Client: The target is a DUF3291 domain-containing protein from the Streptomyces althioticus group.

Target sequence: MPRLALYTFGVLTCPLSDPAPATREFYALGEAVYRSVAAHPGYLAHAEPAGGEQGVLFGADWGAWGEFAVPAWYAKGRTPDTIALAATLSLWIDLGSARDAVYTGLHREALTRRLDWFERSPHPSHVLWWVSEDVTPTWQEGVEKLERLHHDGPAPHRFTFSRPYTPESAPARA

Starting binder sequence: FSLVLMLDVNMSDEEHDEMVSWFRERAKEVPEDMKVTVGSRKNPDGSYSIMLLFGPRKPGEPQ

Computed backbone of the complex, before any changes:
């Protein structure tokens, strides 16, 4: 059975020049996201460091998930003393499960907590694609697909919840 | 489900060490069904990248 890969990325609007406020905002965001999406039905996997090691999160330590990477627009034109991102890479059994997790998660928390956690951006914040049963998507693949989504729009191998495709590359219900 | 939060900071080595220590102490206070892993890297330009990985604690996995 094909599996649905989901890559999400956003630039946070938290003021991060003061470590104490940034710390609170990071834990509040992490906890809210966790509570909103943890144990969601249809969840299959998420990117995690190889071997489950603590304290080593960069580079090749991600094993089959590949080296952590970010979209080009994060690096370009970003100059504040502190700048933050939020990113996920995950696998789901189907579109409905992934959609429910996302809309129950970050969007619901933003509405219920009235926090503006993400910078307004002309760039997309998620991309979806189907992978074969034994394929692990990579951070670099997610970044590339998100960048291509921005430049070229949705396609069967890079799509969004609003313009979804089936594993057979046909348009699906949004 | 897991979330990567990463920040890039310009601070002294001492300030960075204190911040990372603070994050790791707070990671011990998260709910028992959650785990936060803290990693850090000094960048070539002298700044630091600090990564927090929020995710589920697997049954039997230590803090």
């Amino acid at each position: 059975m094909p599996r649905l890969a989901l890559y999400t990325f956003g630039v946070l609007t938290c003021p991060l020049s003061d470590p104490a406020p940034a710390t609170r905002e990071f834990y509040a965001l992490g906890e809210a996201v966790y509570r909103s999406v943890a144990a969601h039905p249809g969840y299959l996997a998420h990117a995690e460091p190889a071997g489950g090691e603590q304290g080593v999160l960069f580079g090749a330590d991600w094993g089959a998930w590949g080296e952590f990477a970010v979209p080009a627009w994060y690096a370009k034109g970003r100059t504040p003393d502190t700048i933050a991102l939020a990113a996920t890479l995950s696998l789901w059994i189907d579109l409905g499960s992934a959609r429910d997790a996302v809309y129950t998660g970050l969007h619901r928390e933003a509405l219920t907590r009235r926090l503006d956690w993400f910078e307004r951006s002309p760039h997309p914040s998620h991309v979806l694609w189907w992978v074969s049963e034994d394929v692990t998507p990579t951070w670099q693949e997610g970044v590339e697909k998100l960048e291509r989504l921005h430049h070229d729009g949705p396609a069967p191998h890079r799509f969004t919840f609003s313009r979804p495709y089936t594993p057979e590359s046909a348009p699906a219900r949004a | 489900f897991s979330l990567v939060l990463m920040l890039d900071v310009n601070m002294s080595d001492e300030e960075h060490d204190e911040m990372v220590s603070w994050f790791r102490e707070r990671a011990k206070e998260v709910p028992e069904d959650m785990k936060v892993t803290v990693g850090s890297r000094k960048n070539p330009d002298g700044s630091y990248s600090i990564m927090l990985l929020f995710g589920p604690r697997k049954p039997g996995e230590p803090q």

Consultant: Every structure and outcome here is computed, and none comes from a binding measurement.

Client: What happens when the binder takes methionine 6 to valine and methionine 34 to isoleucine?

Consultant: The variant ranks lower than the starting design. Met6, on the binder's first strand, pairs its backbone with target Leu85 and lies against Phe58 and Phe68, while Met34, on the second strand, meets target Glu31 and Tyr34. The shorter, branched replacements leave no reliable bound model, and either could be responsible.

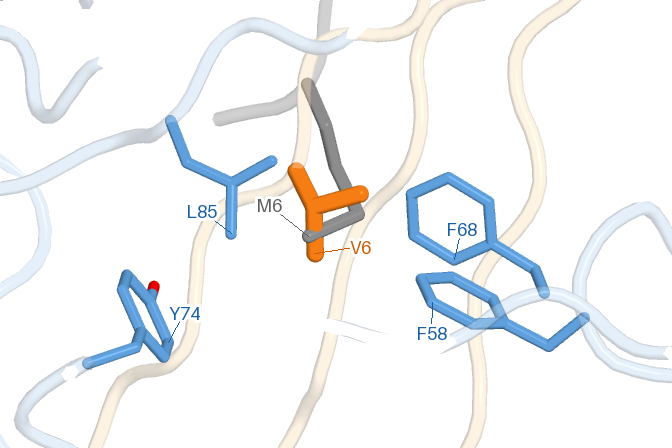
Methionine 6 to valine near target Phe58, Phe68 and Leu85, with the old side chain gray, the new one orange and target residues blue. In every panel, a dashed line is a polar contact in that particular model; the text counts only contacts that most of the models share.

Client: And methionine 6 to glutamine, alone?

Consultant: That is predicted to be beneficial, and it becomes the template for subsequent variants. Gln6 keeps the backbone pairing with target Leu85 and the packing against Phe58, but gives up Phe68. Glutamine offers similar reach with a polar tip, though the contacts do not explain the gain.

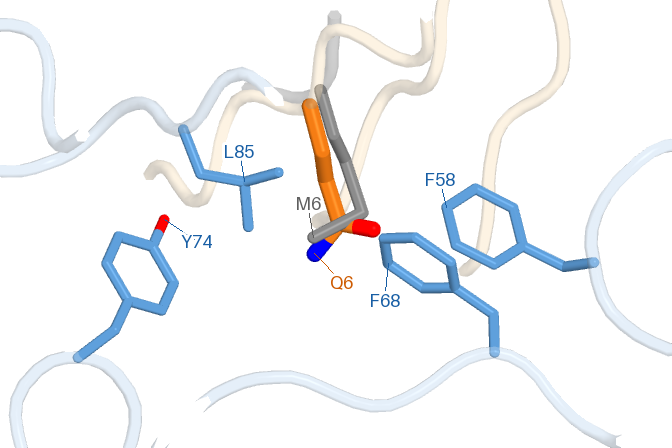
Methionine 6 to glutamine beside target Phe58, Phe68 and Leu85.

Client: What about aspartate 8 to glutamate?

Consultant: It ranks far lower than the template. Asp8, on the first strand, hydrogen-bonds to target Tyr74 and pairs its backbone with Ile83. Glu8 loses both bonds and only grazes Tyr74 and Arg78. The charge is unchanged, so the extra methylene probably pushes the carboxylate out of position.

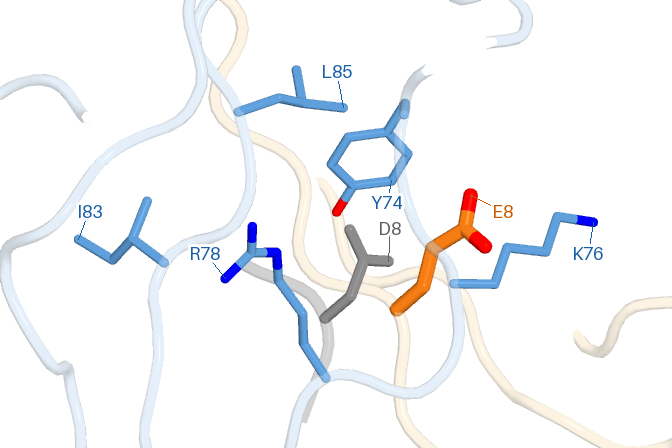
Aspartate 8 to glutamate near target Tyr74, Arg78 and Ile83.

Client: How do leucine 7 to isoleucine and valine 38 to tyrosine fare together?

Consultant: They are predicted to be neutral, so the template stays. On the first strand, Ile7 keeps leucine's contact with target Phe26 but loses Leu16. On the second, Tyr38 merely brushes target Gly55, Val56 and Leu57, adding little to valine's slight contact. Elsewhere, binder Pro56 gains target Tyr34, while binder Ala27 loses a backbone hydrogen bond to target Tyr27. These small changes may cancel.

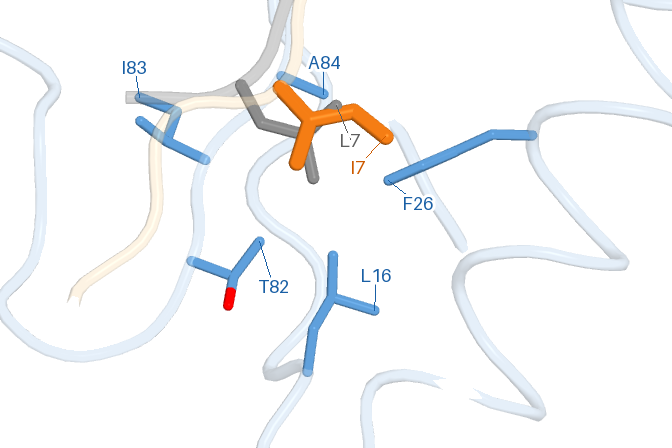
Leucine 7 to isoleucine beside target Leu16 and Phe26.

Client: Suppose we combine methionine 19 to lysine with aspartate 33 to alanine.

Consultant: The pair is predicted to be strongly deleterious. In the template, Met19 on the binder's helix rests against target Pro19, and the loop residue Asp33 makes a backbone hydrogen bond to target Tyr34. The variant has no dependable placement. Adding charge at a nonpolar contact or altering the loop could each do harm.

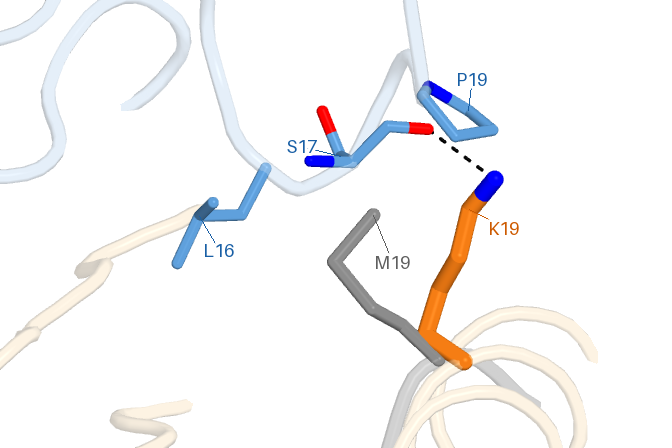
Methionine 19 to lysine near target Leu16, Ser17 and Pro19.

Client: What does proline 56 to leucine do?

Consultant: This variant ranks lower. Pro56, on the third strand, sits against target His46. Leu56 turns to target Tyr34 instead, with packing and a backbone hydrogen bond. Meanwhile binder Asp33 loses its own bond to Tyr34, and binder Leu3 leaves target Val33. Proline's rigid ring may help hold this region in place.

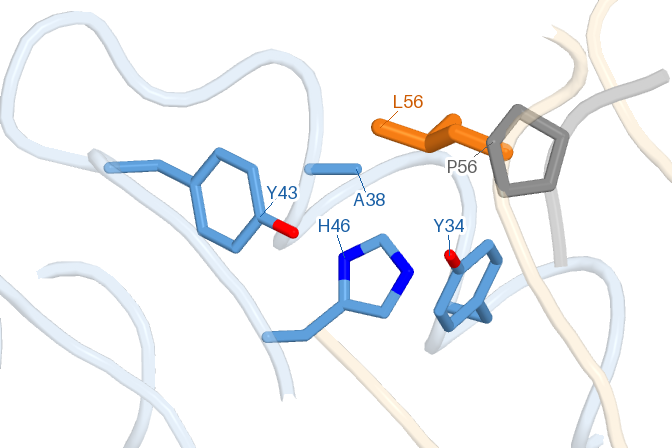
Proline 56 to leucine near target Tyr34 and His46.

Client: And methionine 51 to phenylalanine?

Consultant: The prediction is strongly deleterious. Met51 reaches from the third strand into a hydrophobic cluster of target Leu57, Phe58 and Phe68. With Phe51, the complex cannot be modelled with confidence. An aromatic ring suits the chemistry, but it is probably too broad and stiff for a space that methionine can bend into.

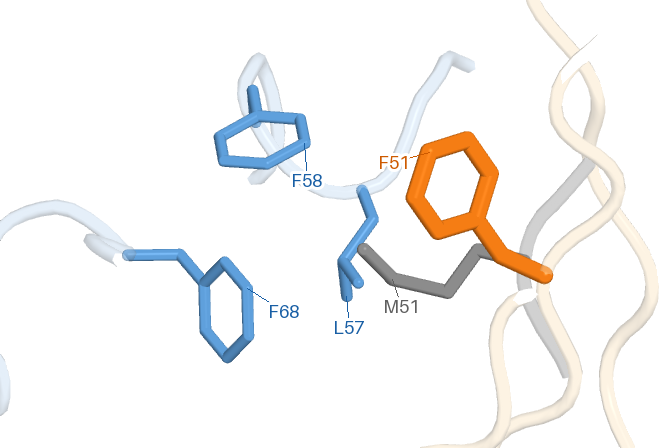
Methionine 51 to phenylalanine among target Leu57, Phe58 and Phe68.

Client: How about aspartate 8 to arginine?

Consultant: It ranks below the template. Arg8 retains the backbone pairing with target Ile83, but exchanges the Tyr74 hydrogen bond for packing against Pro80. Both replacements for Asp8 lose that bond, which suggests that aspartate's short reach matters. Keeping the backbone pairing may be why arginine costs less than glutamate.

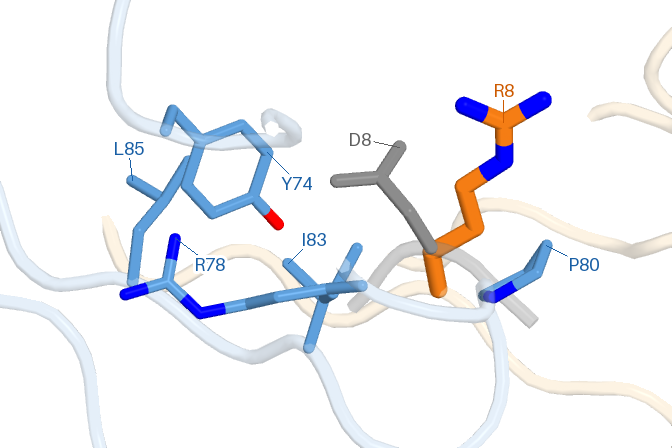
Aspartate 8 to arginine near target Tyr74, Pro80 and Ile83.

Client: What comes of leucine 52 to threonine with lysine 58 to glutamate?

Consultant: Together they rank much lower. Leu52, on the third strand, packs against target Phe26, whereas the smaller, polar Thr52 only skims Leu57. In the following loop, Lys58 lies lightly against target Glu48, so Glu58 brings two negative charges together. Binder Leu7 also loses target Phe26. Lost packing and repulsion are both plausible causes, and this variant cannot separate them.

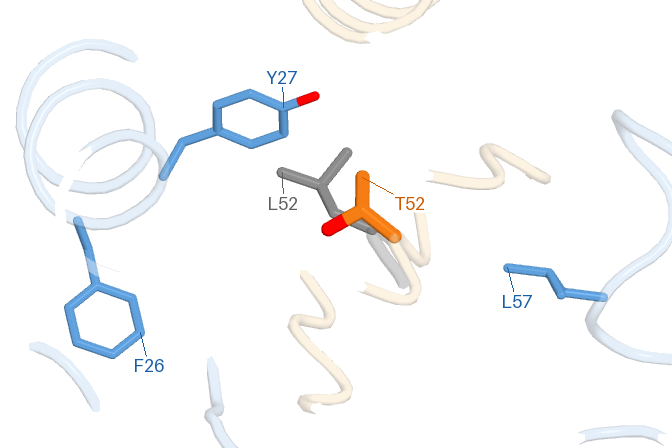
Leucine 52 to threonine near target Phe26, Tyr27 and Leu57.

Client: What is the outcome for methionine 51 to tyrosine?

Consultant: Tyrosine is predicted to be highly deleterious. Methionine's fit against target Leu57, Phe58 and Phe68 gives way to an unresolved binding arrangement. Phenylalanine behaves the same way without a hydroxyl, so the bulky ring is the likelier problem.

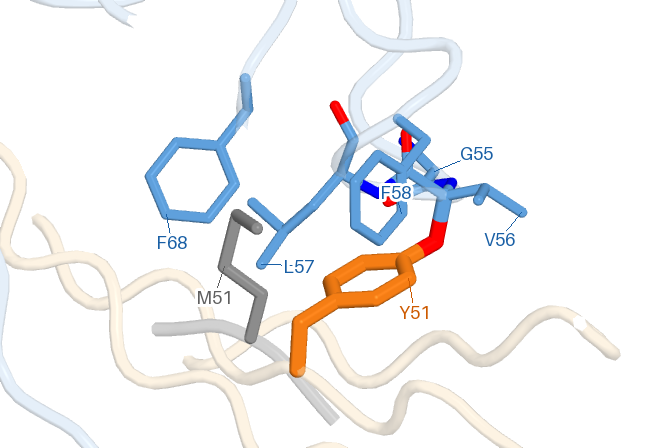
Methionine 51 to tyrosine beside target Leu57, Phe58 and Phe68.

Client: And phenylalanine 54 to histidine?

Consultant: Histidine ranks lower. Phe54, on the third strand, lies against Tyr27 and Gly30 of a target helix, where glycine's missing side chain leaves room for a flat ring. His54 contacts target Tyr34 instead, and the binder shifts, with its Leu3, Leu7 and Trp22 losing target Val33, Phe26 and Thr23, respectively. A smaller, more polar ring seems to anchor this spot less well.

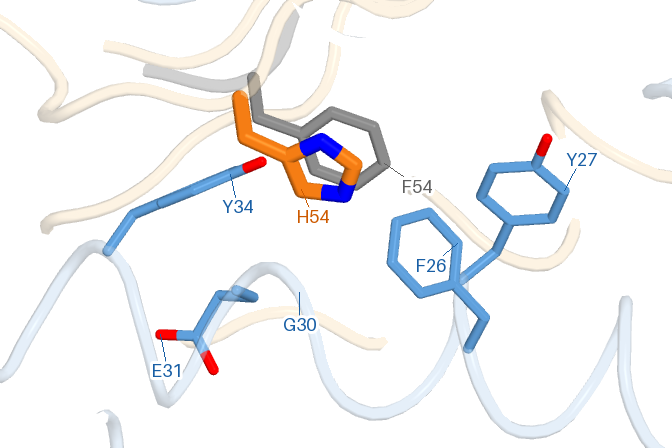
Phenylalanine 54 to histidine near target Tyr27, Gly30 and Tyr34.

Client: What about phenylalanine 23 to alanine?

Consultant: That substitution is predicted to be deleterious. Phe23, on the binder's helix, packs against target Thr23 and has a backbone hydrogen bond to Tyr27. Ala23 makes no lasting contact, and neighboring Trp22 also loses target Thr23. A new salt bridge from binder Lys35 to target Glu53 does not compensate. The large ring probably helps seat the helix.

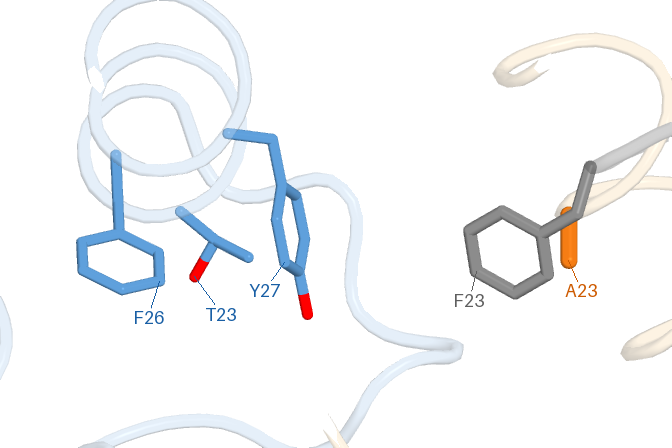
Phenylalanine 23 to alanine near target Thr23, Phe26 and Tyr27.

Client: How does arginine 41 to valine fare alongside methionine 51 to glutamate?

Consultant: The variant ranks far below the template. Arg41, on the second strand, and Met51 both lean on target Phe58, and replacing them leaves no trustworthy model of the complex. Burying a carboxylate among target Leu57, Phe58 and Phe68 would be costly, though valine's shorter reach may contribute too.

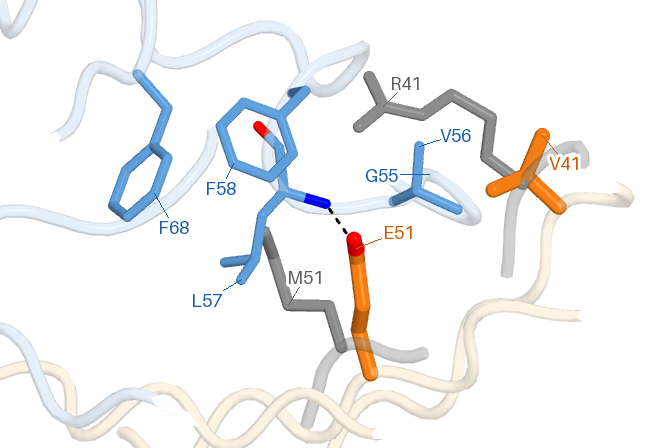
Methionine 51 to glutamate and arginine 41 to valine near target Leu57, Phe58 and Phe68.

Client: What about leucine 3 to isoleucine with valine 38 to alanine?

Consultant: A deleterious effect is predicted. Leu3, on the first strand, spans target Leu29, Val33 and Thr88, but Ile3 keeps only Thr88. Ala38, like valine, hardly meets target Gly55 and Leu57. Binder Leu7 also comes away from target Phe26. The contacts point toward isoleucine's different branching, although neither substitution is isolated.

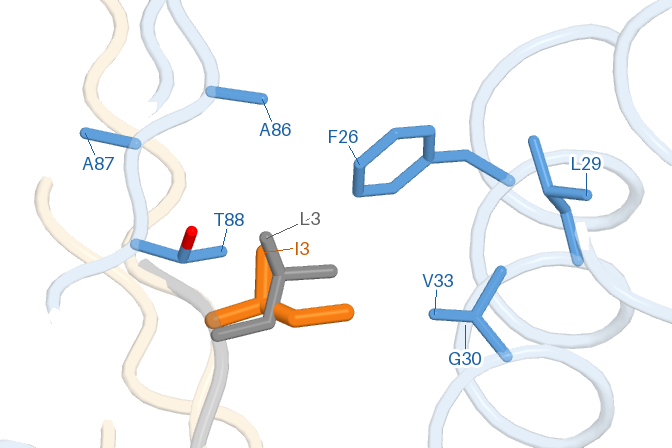
Leucine 3 to isoleucine near target Leu29, Val33 and Thr88.

Client: And arginine 41 to glutamate, alone?

Consultant: It ranks higher and becomes the new template. Glu41 still packs against target Phe58, presumably through its methylene groups, so that contact does not require a positive charge. Elsewhere, binder Phe1 and Phe54 gain target Tyr34 and binder Trp22 gains target Tyr27, while binder Ala27 and Asp33 lose backbone hydrogen bonds to these tyrosines. The benefit may come from this resettling, since the local contact does not explain it.

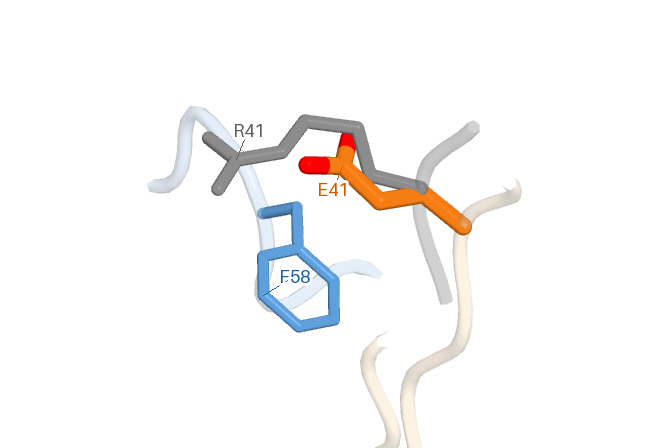
Arginine 41 to glutamate beside target Phe58.

Client: What do glutamate 15 to lysine and glycine 55 to glutamine do?

Consultant: The pair is predicted to be beneficial, and both substitutions join the template. Binder position 15, on the helix, has no persistent target contact with either residue. On the third strand, Gly55 just grazes target Tyr34, and Gln55 extends that light touch to Glu48 and Pro49. Glutamine might steady the strand, or lysine might improve the charge balance, but these faint contacts establish neither explanation.

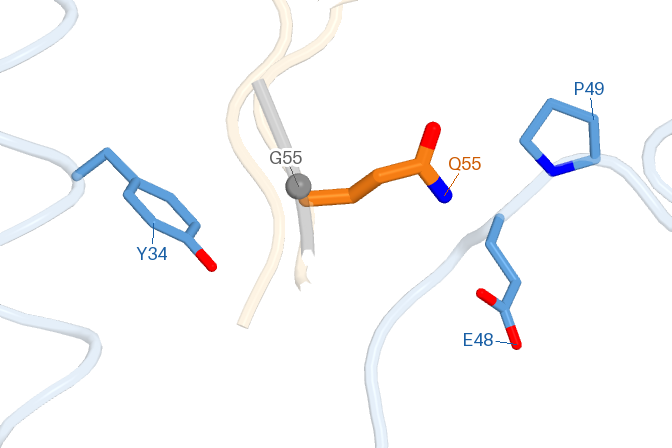
Glycine 55 to glutamine near target Tyr34, Glu48 and Pro49.

Client: How about valine 36 to tyrosine?

Consultant: That variant ranks much lower. Val36, on the second strand, has only marginal contact with target Tyr27, yet Tyr36 leaves the binder without a convincing position on the target. Slight contact need not mean spare room: the ring may crowd the interface or the binder's own core.

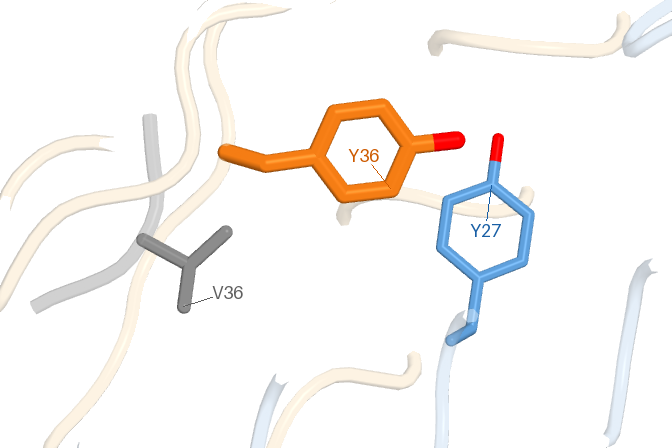
Valine 36 to tyrosine near target Tyr27.

Client: And phenylalanine 54 to aspartate?

Consultant: It is predicted to be severely deleterious. In the current template, Phe54 covers target Tyr27, Gly30, Glu31 and Tyr34, and with Asp54 no credible bound structure emerges. Aspartate removes the ring and would place negative charge near Glu31. Together with histidine's milder loss, this suggests a need for a broad, nonpolar face.

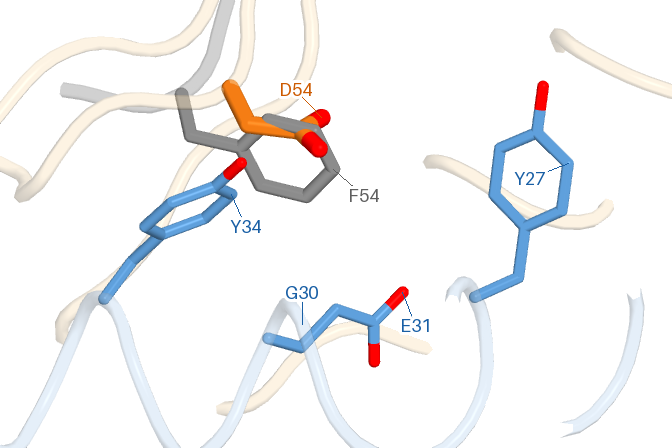
Phenylalanine 54 to aspartate among target Tyr27, Gly30, Glu31 and Tyr34.

Client: Which design is best overall?

Consultant: The one combining methionine 6 to glutamine, glutamate 15 to lysine, arginine 41 to glutamate and glycine 55 to glutamine. It ranks far higher than the start, and its interface is predicted with confidence.

Final binder sequence: FSLVLQLDVNMSDEKHDEMVSWFRERAKEVPEDMKVTVGSEKNPDGSYSIMLLFQPRKPGEPQ

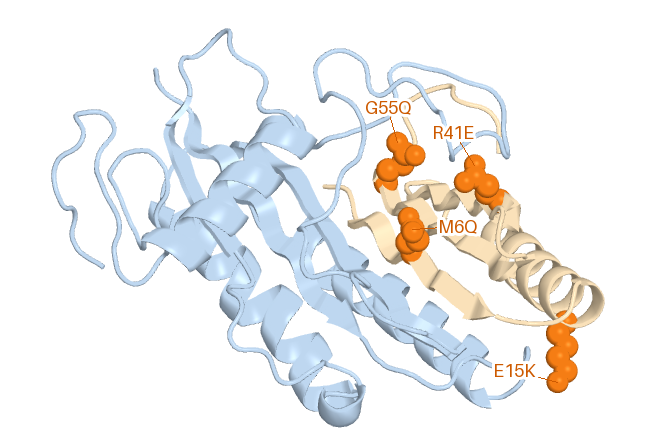
The whole final complex, with the target pale blue, the binder pale orange and side chains that differ from the start as orange spheres.

Client: So what does this target want from a binder?

Consultant: The predictions favor a binder strand whose backbone pairs with the target's, with Val4, Gln6 and Asp8 opposite target Ala87, Leu85 and Ile83. Position 8 does best with a short aspartate that hydrogen-bonds to target Tyr74.

At the target's Leu57, Phe58 and Phe68 cluster, they favor a flexible methionine at binder position 51, with Gln6 and Glu41 alongside. The target's helical face suits large nonpolar side chains: binder Phe54 over Tyr27 and Gly30, and Phe23 against Thr23. Leucines at binder positions 3 and 52 and lysine at 58 also seem worth keeping, though that evidence comes from paired substitutions. So does the support for Lys15 and Gln55.

The predictions disfavor aromatic rings at binder position 51, tyrosine at 36, longer side chains at 8, polar residues at 54, alanine at 23 and leucine in place of Pro56. Less certainly, they argue against negative charge inside the hydrophobic cluster or beside target Glu48.